The target was a protein from Pantoea that belongs to the YmgB/AriR family of biofilm development regulators. Its site was a largely helical surface, where acidic side chains lay among hydrophobic patches. The binder was an antibody Fv, numbered here sequentially along each chain.

Target sequence: MAITHPTEAQIDTYIKSIDPLYVKAKAVIIKVENDLWLSNNMISNKEIIEELVAMLESEKEPHLLDTYRMALQMILDQTPDDVYQ

Starting antibody: VH: DVQLQESGPSLVKPSQTLSLTCSVTGDSLGNQFWSWIRKFPGNRLEYMGYVVSPRVTLYNPSLKSRISITRDTSKNQYYLDLNSVTTEDTATYYCANENRDYWGQGTLVTVSA VL: DIVLTQSPATLSVTPGNSVSLSCRASQSVYNYLHWYQQKSHESPRLLIKAVSTRHSGIPSRFSGSGSGTDFTLSINSVETEDFGMYFCQQRTPSRQTFGGGTKLEIK

In silico complex, binder last:
């Protein structure tokens, strides 16, 4: 057996790097963070979630909706229950 | 602890609307993926859809013409409305927040004449 | 729709032995593949998220692997509390589907 097999973490990282929706969603999160910083707001997961929901409410293009849904999933997967309250 | 509990009728006649309530306790109903999932006889699971906010929903395409999922943050509840049911809608209905692995206990709804 | 095909449909095992459960997707779901357990008269519970990440409180005898279209849930040294249904689920942002399930039962 070849000993050079990648770890499951390395495979997960690679798969995310080639998923165009994940890449676009990460870029959306970074843009939201930058916009919050430029507005002199504190950056928290709660504020990012609220902005993503506002973007989802106003967006009509299916491809952008999927991107924003992915971004929201990514943030919510990282947010502990007690932080969102 | 967050708890989800389904409530509503256990028997619905064909052509009527199935209406279920999910009551959330232990946390406020925030902007998260609040889902409905059903299990048919024979153990097949079907994702029905979710609500995040009043205008942010996603529905299973096979149900899109018949389904509505809404929320009421003042009551800390969200709802399933499924129109024009048939006997094929007989299932155990779960409310869930999958990102947090919160599930209700499930409620069996039978559609029969 | 993305169809998830689980095999075998039923798997009989003696406690202490190890098993592998298969989930195959009709098209790539990348790493958006999750595993749930449902015991009789209980709600589903999350075992493994994103292919290989155990959910909090899940014993280390459960592990997941795979990518793209072929995924495996492994249970090392099956315990009596492990019997029940196992479902894979894919959660691409526009559509979520479940596999048909594998019933794990005592031999």
């Amino acid at each position: 057996m070849a000993i050079t097999h990648p770890t499951e973490a390395q495979i997960d990282t690679y798969i995310k790097s080639i998923d165009p929706l994940y890449v676009k969603a990460k870029a959306v999160i970074i843009k939201v963070e930058n916009d919050l910083w430029l507005s002199n707001n504190m950056i928290s997961n709660k504020e990012i979630i609220e902005e993503l929901v506002a973007m989802l409410e106003s967006e009509k293009e299916p491809h952008l909706l999927d991107t924003y849904r992915m971004a929201l999933q990514m943030i919510l997967d990282q947010t502990p229950d007690d932080v969102y309250q | 602890d967050v708890q989800l509990q389904e409530s509503g009728p256990s028997l619905v006649k064909p052509s009527q609307t199935l209406s279920l309530t999910c009551s959330v306790t232990g946390d406020s109903l925030g902007n998260q993926f609040w889902s409905w999932i059903r299990k048919f006889p024979g153990n097949r699971l079907e994702y029905m859809g979710y609500v995040v906010s009043p205008r942010v929903t996603l529905y299973n395409p096979s149900l899109k013409s018949r389904i509505s999922i809404t929320r009421d943050t003042s009551k800390n509840q969200y709802y399933l409305d499924l129109n024009s049911v048939t006997t094929e809608d007989t299932a155990t209905y779960y409310c869930a927040n999958e990102n947090r692995d919160y599930w209700g206990q499930g409620t069996l709804v039978t559609v029969s004449a | 729709d993305i169809v998830l095909t689980q095999s075998p449909a039923t798997l009989s095992v003696t406690p202490g032995n190890s098993v592998s459960l298969s989930c195959r997707a009709s098209q790539s779901v990348y790493n958006y593949l999750h595993w749930y357990q449902q015991k009789s008269h209980e709600s589903p519970r999350l075992l493994i998220k994103a292919v290989s990440t155990r959910h909090s409180g899940i014993p280390s005898r459960f592990s997941g692997s795979g990518s793209g279209t072929d995924f495996t849930l492994s249970i090392n040294s099956v315990e009596t509390e492990d019997f029940g249904m196992y479902f894979c689920q894919q959660r691409t942002p526009s559509r979520q589907t479940f596999g048909g399930g594998t019933k794990l039962e005592i031999k």

All the structures and changes in binding described here were predicted by computation, not measured. Each mutant was built on the best design so far, called the template, and compared with it.

## Heavy-chain 98 and light-chain 92

The first mutant changed heavy-chain Glu98 to Phe in CDR-H3 and light-chain Thr92 to Tyr in CDR-L3. Neither original residue had a steady contact with the target.

It ranked better and became the template. Tyr92 hydrogen-bonded to the target's Asp19 and packed against Asp19, Leu21 and Met70, a mixed patch suited to a ring with a polar tip. Phe98 found no partner, although removing a negative charge near an acidic surface may also have helped.

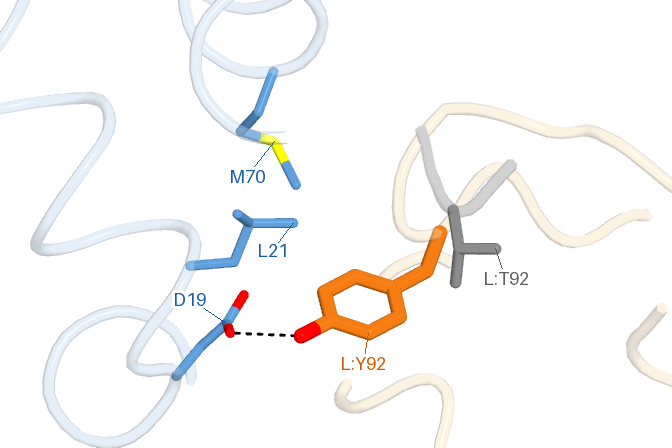
Light-chain Thr92 to Tyr with target Asp19, Leu21 and Met70, showing the old side chain in gray, the new in orange and the target's residues in blue. Throughout, dashed lines are the polar contacts of just the one model drawn; the text goes by what most predictions agree on, which may be fewer bonds.

## Heavy-chain 27 and 31

In CDR-H1, heavy-chain Asp27 went to Asn and Asn31 to Tyr. Asp27 had grazed the target's Asp81 and Gln85, while Asn31 rested on Val53.

This pair also ranked better and was carried forward. Asn27 hydrogen-bonded to the backbone of Asp81, and Tyr31 spread across Ile49, Glu50 and Val53. Less repulsion from Asp81, more buried hydrophobic surface, or both could account for the gain.

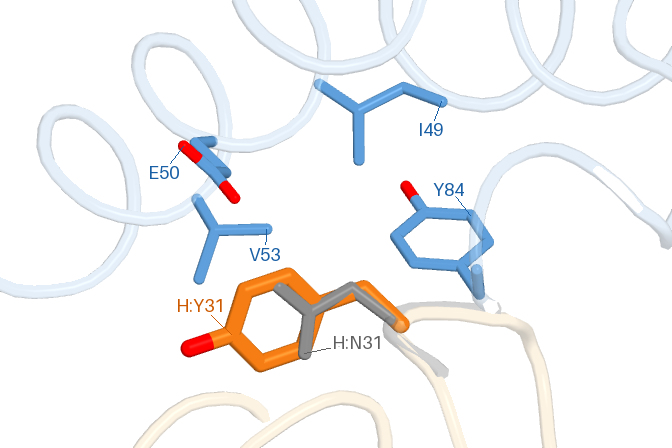
Heavy-chain Asn31 to Tyr beside target Ile49, Glu50, Val53 and Tyr84.

## Heavy-chain 58 and 100

Heavy-chain Leu58 to Asn was paired with heavy-chain Arg100 to Phe. Leu58, in CDR-H2, only brushed the target's Arg69. Arg100, in CDR-H3, formed a salt bridge with Asp81 and hydrogen-bonded to the backbone of Leu76 and Thr79.

The mutant ranked worse and was dropped. Asn58 stayed marginal, and Phe100 made no lasting contact. The arginine was the likelier loss, since a phenyl ring can neither balance a carboxylate nor donate hydrogen bonds to backbone carbonyls.

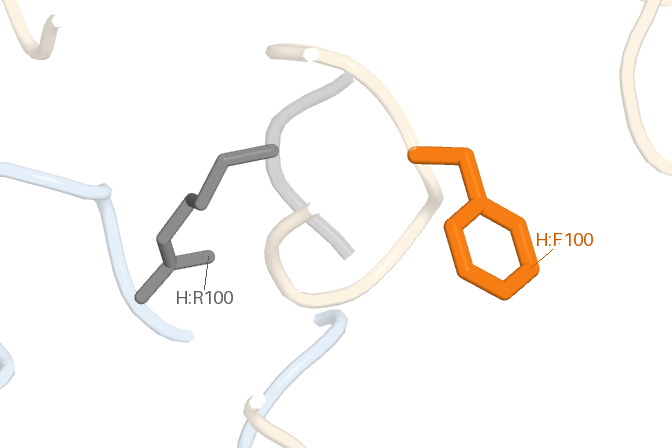
Heavy-chain Arg100 to Phe, with the old binder laid onto the new pose and no target residue near enough to draw.

## Heavy-chain 33 and light-chain 94

Next came heavy-chain Phe33 to Leu and light-chain Ser94 to Asn. Phe33 lay across the target's Leu72, Gln73 and Leu76, and Ser94 sat against Arg69.

A worse ranking left the template in place. Asn94 still met Arg69, but Leu33 reached only Leu76. The broad ring probably covered this stretch of helix better than a smaller, branched side chain could.

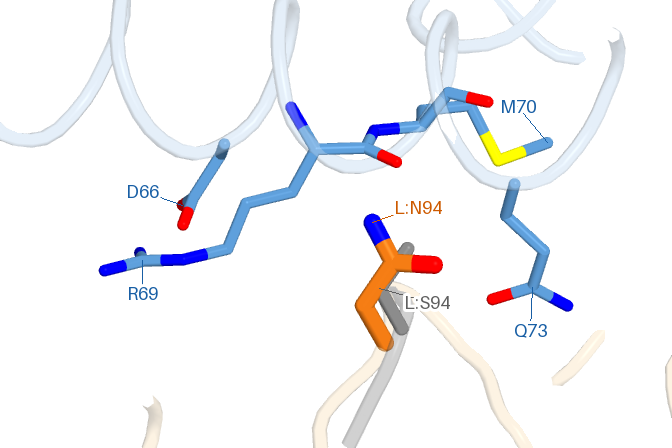
Light-chain Ser94 to Asn near target Asp66, Arg69, Met70 and Gln73.

## Heavy-chain 58 and light-chain 31

This mutant took heavy-chain Leu58 to Lys and light-chain Asn31 to Tyr. Leu58 was at the edge of the target's Arg69, while Asn31, in CDR-L1, hydrogen-bonded to Asp12 and touched Lys16.

It ranked about the same and was not kept. Tyr31 traded the hydrogen bond for packing on Ile15 and Lys16. Lys58 brought a like charge against Arg69, which gained a hydrogen bond from heavy-chain Tyr50. Gains and losses may have cancelled.

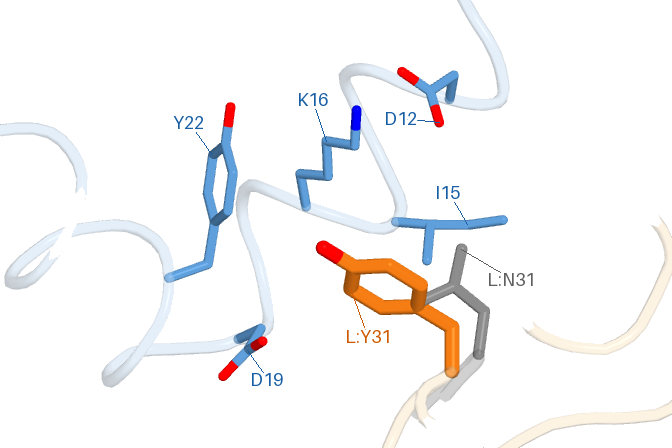
Light-chain Asn31 to Tyr with target Asp12, Ile15 and Lys16.

## Heavy-chain 31 and light-chain 32

The substitutions were heavy-chain Tyr31 to Ser and light-chain Tyr32 to Ile. The first tyrosine covered the target's Ile49, Glu50 and Val53; the second hydrogen-bonded to Asp19 and packed on Met70.

The result ranked worse and was set aside. Ser31 hardly reached its patch. Ile32 kept Met70 but had no polar group to offer Asp19, and light-chain Tyr92 lost its packing on both residues. Either substitution could have been responsible.

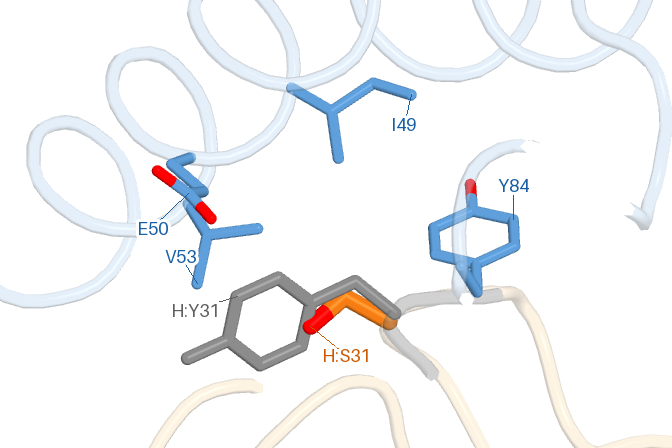
Heavy-chain Tyr31 to Ser opposite target Ile49, Glu50 and Val53.

## Heavy-chain 30 and 31

Heavy-chain Gly30 went to Tyr and its neighbour Tyr31 to Trp. Gly30 had only skimmed the target's Tyr84, and Tyr31 lay on Ile49, Glu50 and Val53.

This mutant ranked worse, so the template stood. Both new rings packed on Tyr84 and Trp31 retained the old contacts, but heavy-chain Val52 came off the target's Leu72. The extra contacts did not explain the decline; perhaps the loop needed glycine's flexibility or was crowded by the rings.

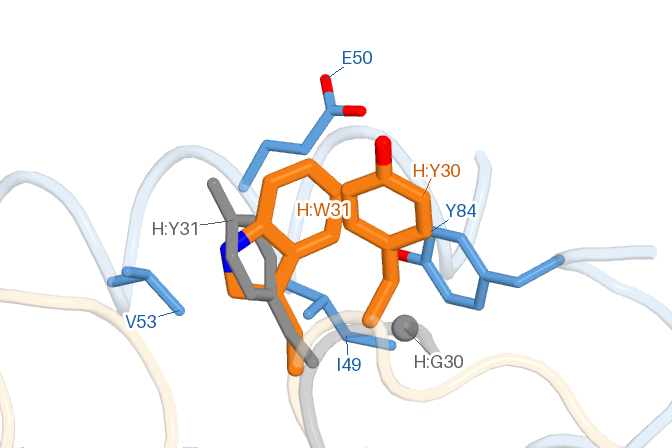
Heavy-chain Gly30 to Tyr and Tyr31 to Trp with target Ile49, Glu50, Val53 and Tyr84.

## Heavy-chain 100 and light-chain 94

Here heavy-chain Arg100 to Ser accompanied light-chain Ser94 to Asn. Arg100 held the target's Asp81 and the backbone of Leu76 and Thr79, while Ser94 touched Arg69.

The pair ranked far worse and was discarded. Asn94 remained on Arg69, but Ser100 had no stable contact, the antibody shifted on the target, and heavy-chain Asn99 lost its hydrogen bond to Asp77. Together with the phenylalanine result, this suggested that the arginine's reach and charge anchored CDR-H3.

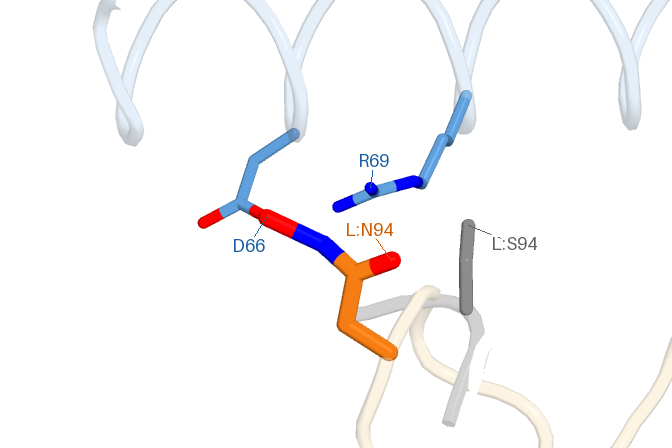
Light-chain Ser94 to Asn near target Asp66 and Arg69, with the old binder laid onto the new pose.

## Heavy-chain 31 and light-chain 93

Heavy-chain Tyr31 to Val was combined with light-chain Pro93 to Tyr. Tyr31 packed on the target's Ile49, Glu50 and Val53, and Pro93 lightly touched Leu21 and Asp66.

The combination ranked worse and went no further. Val31 met Ile49, Val53 and Leu72, while heavy-chain Val52 lost Leu72. Tyr93 merely grazed Arg69. Neighbouring CDR-L3 residues gained hydrogen bonds, so the contacts gave no clear explanation, though the proline may have helped shape that loop.

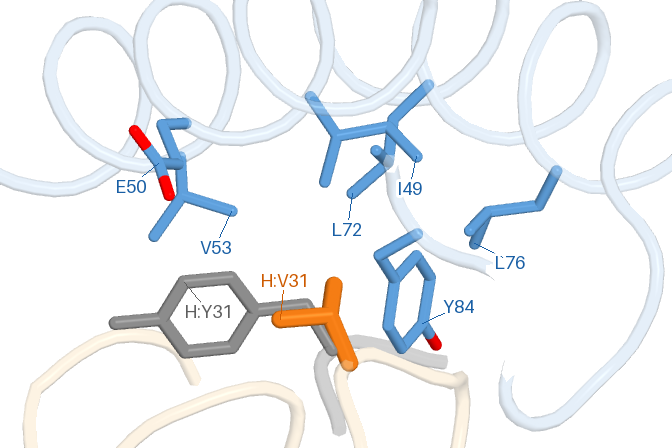
Heavy-chain Tyr31 to Val among target Ile49, Glu50, Val53 and Leu72.

## Heavy-chain 58 and light-chain 32

This time heavy-chain Leu58 went to His and light-chain Tyr32 to Arg. Leu58 had little contact with the target's Arg69, whereas Tyr32 hydrogen-bonded to Asp19 and lay against Met70.

The mutant ranked better and became the template. His58 remained peripheral, but Arg32 formed a salt bridge with Asp19, as light-chain Tyr92 let go of Asp19 and Met70. Heavy-chain Asn99 gained a hydrogen bond to the backbone of Gln73, and heavy-chain Gln32 and light-chain Pro93 packed on Leu76 and Leu21, respectively. Arginine plausibly suited the acidic spot, though the benefit may have come from this wider adjustment.

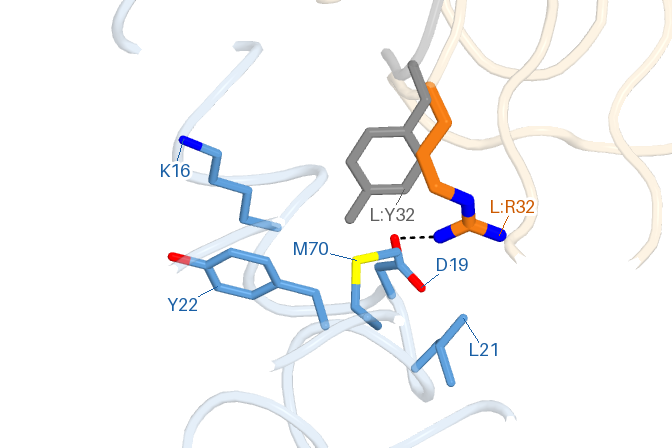
Light-chain Tyr32 to Arg with target Asp19, Leu21 and Met70.

## Light-chain 54 and 91

Light-chain Arg54 to Leu came with light-chain Arg91 to Asp. Arg54, in CDR-L2, had no regular partner, and Arg91, in CDR-L3, just reached the target's Gln73.

The ranking was essentially unchanged, as was the template. Leu54 made no steady contact, while Asp91 hydrogen-bonded to Gln73. Light-chain Arg32 lost its salt bridge as Tyr92 returned to Asp19 and Met70, hinting that the two arrangements were of similar value.

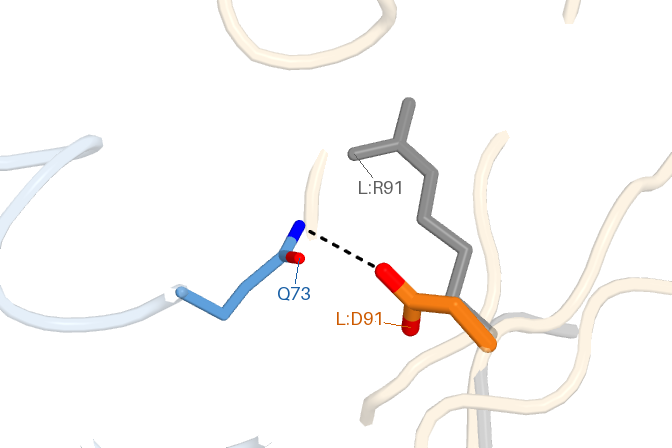
Light-chain Arg91 to Asp beside target Gln73.

## Light-chain 51 and 91

Light-chain Arg91 to Asp was tried again, now with light-chain Val51 to Ala. Arg91 skimmed the target's Gln73, and Val51 had no steady contact.

This version also ranked level and was not adopted. Asp91 again bonded to Gln73, and Ala51 found no partner. The hydrogen bond may only have repaid the cost of taking a carboxylate out of water.

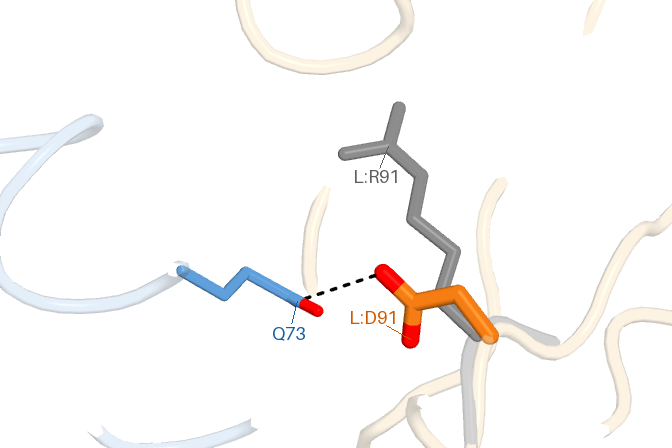
Light-chain Arg91 to Asp and target Gln73.

## Heavy-chain 52 and 98

The substitutions were heavy-chain Val52 to Ile and Phe98 to Arg. Val52 packed on the target's Leu72, while Phe98 had no consistent contact.

Neither better nor worse in rank, the mutant was left behind. Ile52 preserved the hydrophobic packing, as might be expected of so similar a side chain. Arg98 hydrogen-bonded to Gln73, another bond to that residue with no evident benefit.

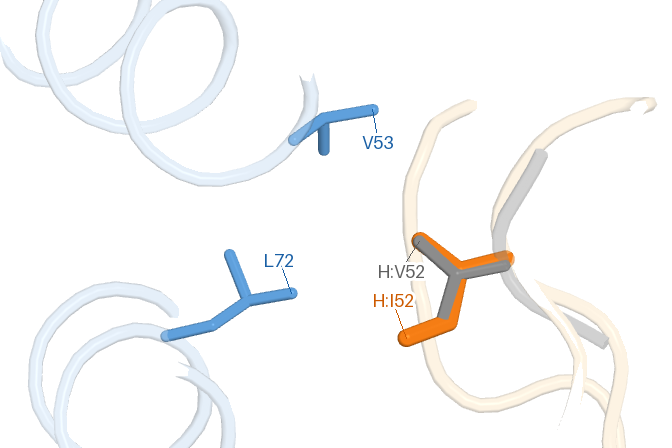
Heavy-chain Val52 to Ile with target Val53 and Leu72.

## Heavy-chain 98 and light-chain 50

Heavy-chain Phe98 went to Gly and light-chain Ala50 to Thr. Phe98 lacked a target partner, and Ala50 sat at the fringe of the target's Asp12.

The mutant ranked alongside the template, which was retained. Gly98 made no steady contact and Thr50 still only brushed Asp12. The ring at heavy-chain 98 thus seemed dispensable, pointing to Tyr92 or the removal of Glu98 as the source of the first gain.

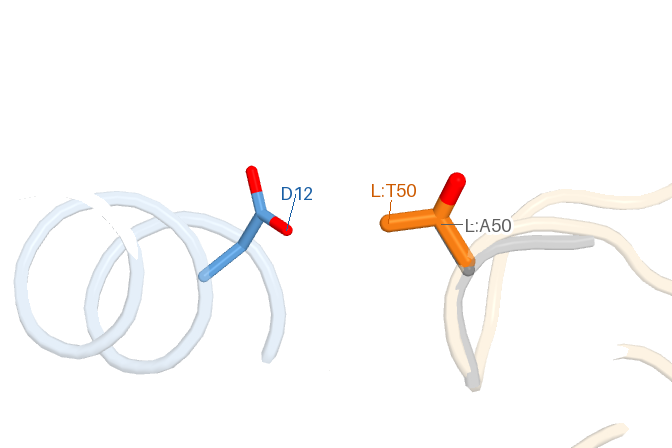
Light-chain Ala50 to Thr near target Asp12.

## Heavy-chain 31 and 50

Heavy-chain Tyr31 to Gln was paired with heavy-chain Tyr50 to Glu. In this template Tyr31 packed on the target's Ile49 and Val53, and Tyr50 grazed Arg69.

The ranking held steady, and neither substitution was kept. Gln31 touched only Val53, while Glu50 formed no salt bridge with Arg69. Heavy-chain Val52 and Ser53 lost their contacts with Leu72 and Glu57, perhaps offset by heavy-chain Phe33 and His58 packing on Arg69.

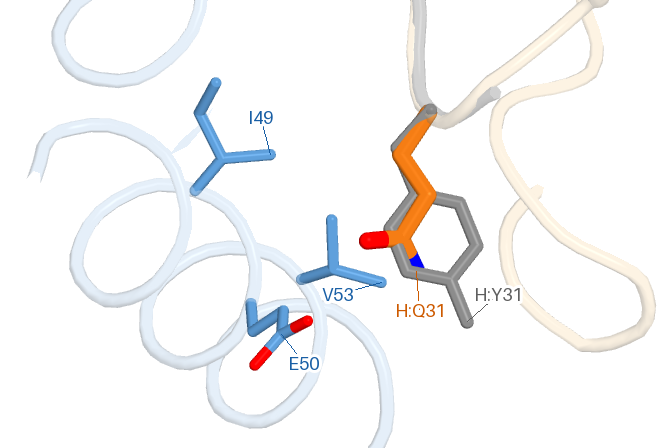
Heavy-chain Tyr31 to Gln opposite target Ile49, Glu50 and Val53.

## Heavy-chain 50 and light-chain 32

This mutant changed heavy-chain Tyr50 to His and light-chain Arg32 to Lys. Tyr50 was in slight contact with the target's Arg69, and Arg32 was salt-bridged to Asp19.

It ranked worse and was dropped. Lys32 kept the salt bridge and added packing on Met70, but His50 had no steady contact and light-chain Tyr30 lost the target's Ile15. Arginine's broader head may have fitted better than lysine's, or the histidine may have been the cost.

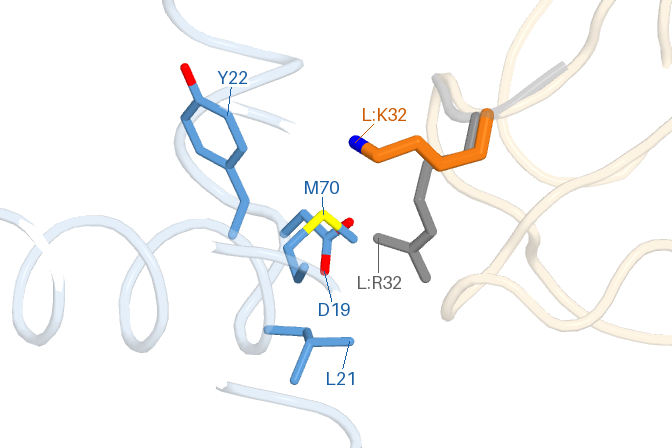
Light-chain Arg32 to Lys with target Asp19, Leu21 and Met70.

## Heavy-chain 31 and 57

Heavy-chain Tyr31 went back to Asn, alongside heavy-chain Thr57 to Ile. Tyr31 rested on the target's Ile49 and Val53, and Thr57 barely reached Arg69.

The two designs ranked about equally, so the template stayed. Asn31 touched only Val53, Ile57 had no stable contact, and heavy-chain Val52 lost Leu72. Tyr31 therefore looked inessential here, raising the possibility that Asp27 to Asn had supplied much of their joint gain.

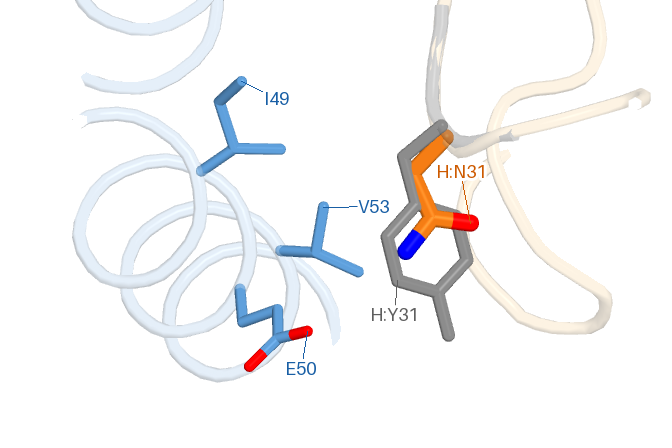
Heavy-chain Tyr31 to Asn beside target Ile49, Glu50 and Val53.

## The resulting design

The best design carried heavy-chain Asp27 to Asn, Asn31 to Tyr, Leu58 to His and Glu98 to Phe, with light-chain Tyr32 to Arg and Thr92 to Tyr. It ranked far better than the start, and its interface was predicted with confidence.

Its sequence: VH: DVQLQESGPSLVKPSQTLSLTCSVTGNSLGYQFWSWIRKFPGNRLEYMGYVVSPRVTHYNPSLKSRISITRDTSKNQYYLDLNSVTTEDTATYYCANFNRDYWGQGTLVTVSA VL: DIVLTQSPATLSVTPGNSVSLSCRASQSVYNRLHWYQQKSHESPRLLIKAVSTRHSGIPSRFSGSGSGTDFTLSINSVETEDFGMYFCQQRYPSRQTFGGGTKLEIK

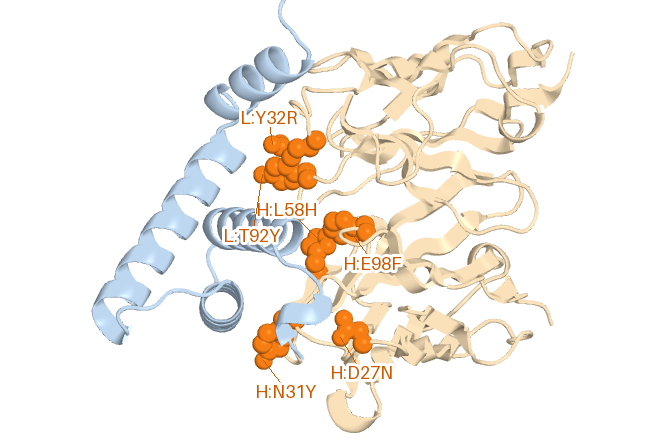
The final complex, with the target in pale blue, the binder in pale orange and the side chains that differ from the start as orange spheres.

## What the target wanted

Because substitutions came in pairs, individual credit remained an inference. The predictions most clearly favored arginine at heavy-chain 100, gripping the target's Asp81 and nearby backbone, and an aromatic ring at heavy-chain 33 over Leu72, Gln73 and Leu76. Around these, heavy-chain Asn99 bonded to Asp77, Ser53 bonded to Glu57, and valine or isoleucine at 52 covered Leu72.

On the light chain, the predictions favored arginine at 32 facing Asp19, with Tyr92 and Pro93 over the Leu21 and Met70 patch, though a salt bridge to Asp19 did not itself guarantee a gain. They also favored leaving acids out of heavy-chain 27 and 98. Heavy-chain 31, facing the target's Val53, accepted tyrosine, glutamine or asparagine.

The changes to avoid, by these predictions, were replacing heavy-chain Arg100, shrinking Phe33, or filling both heavy-chain 30 and 31 with large rings. New hydrogen bonds to the target's Gln73 from light-chain 91 or heavy-chain 98 brought no predicted advantage.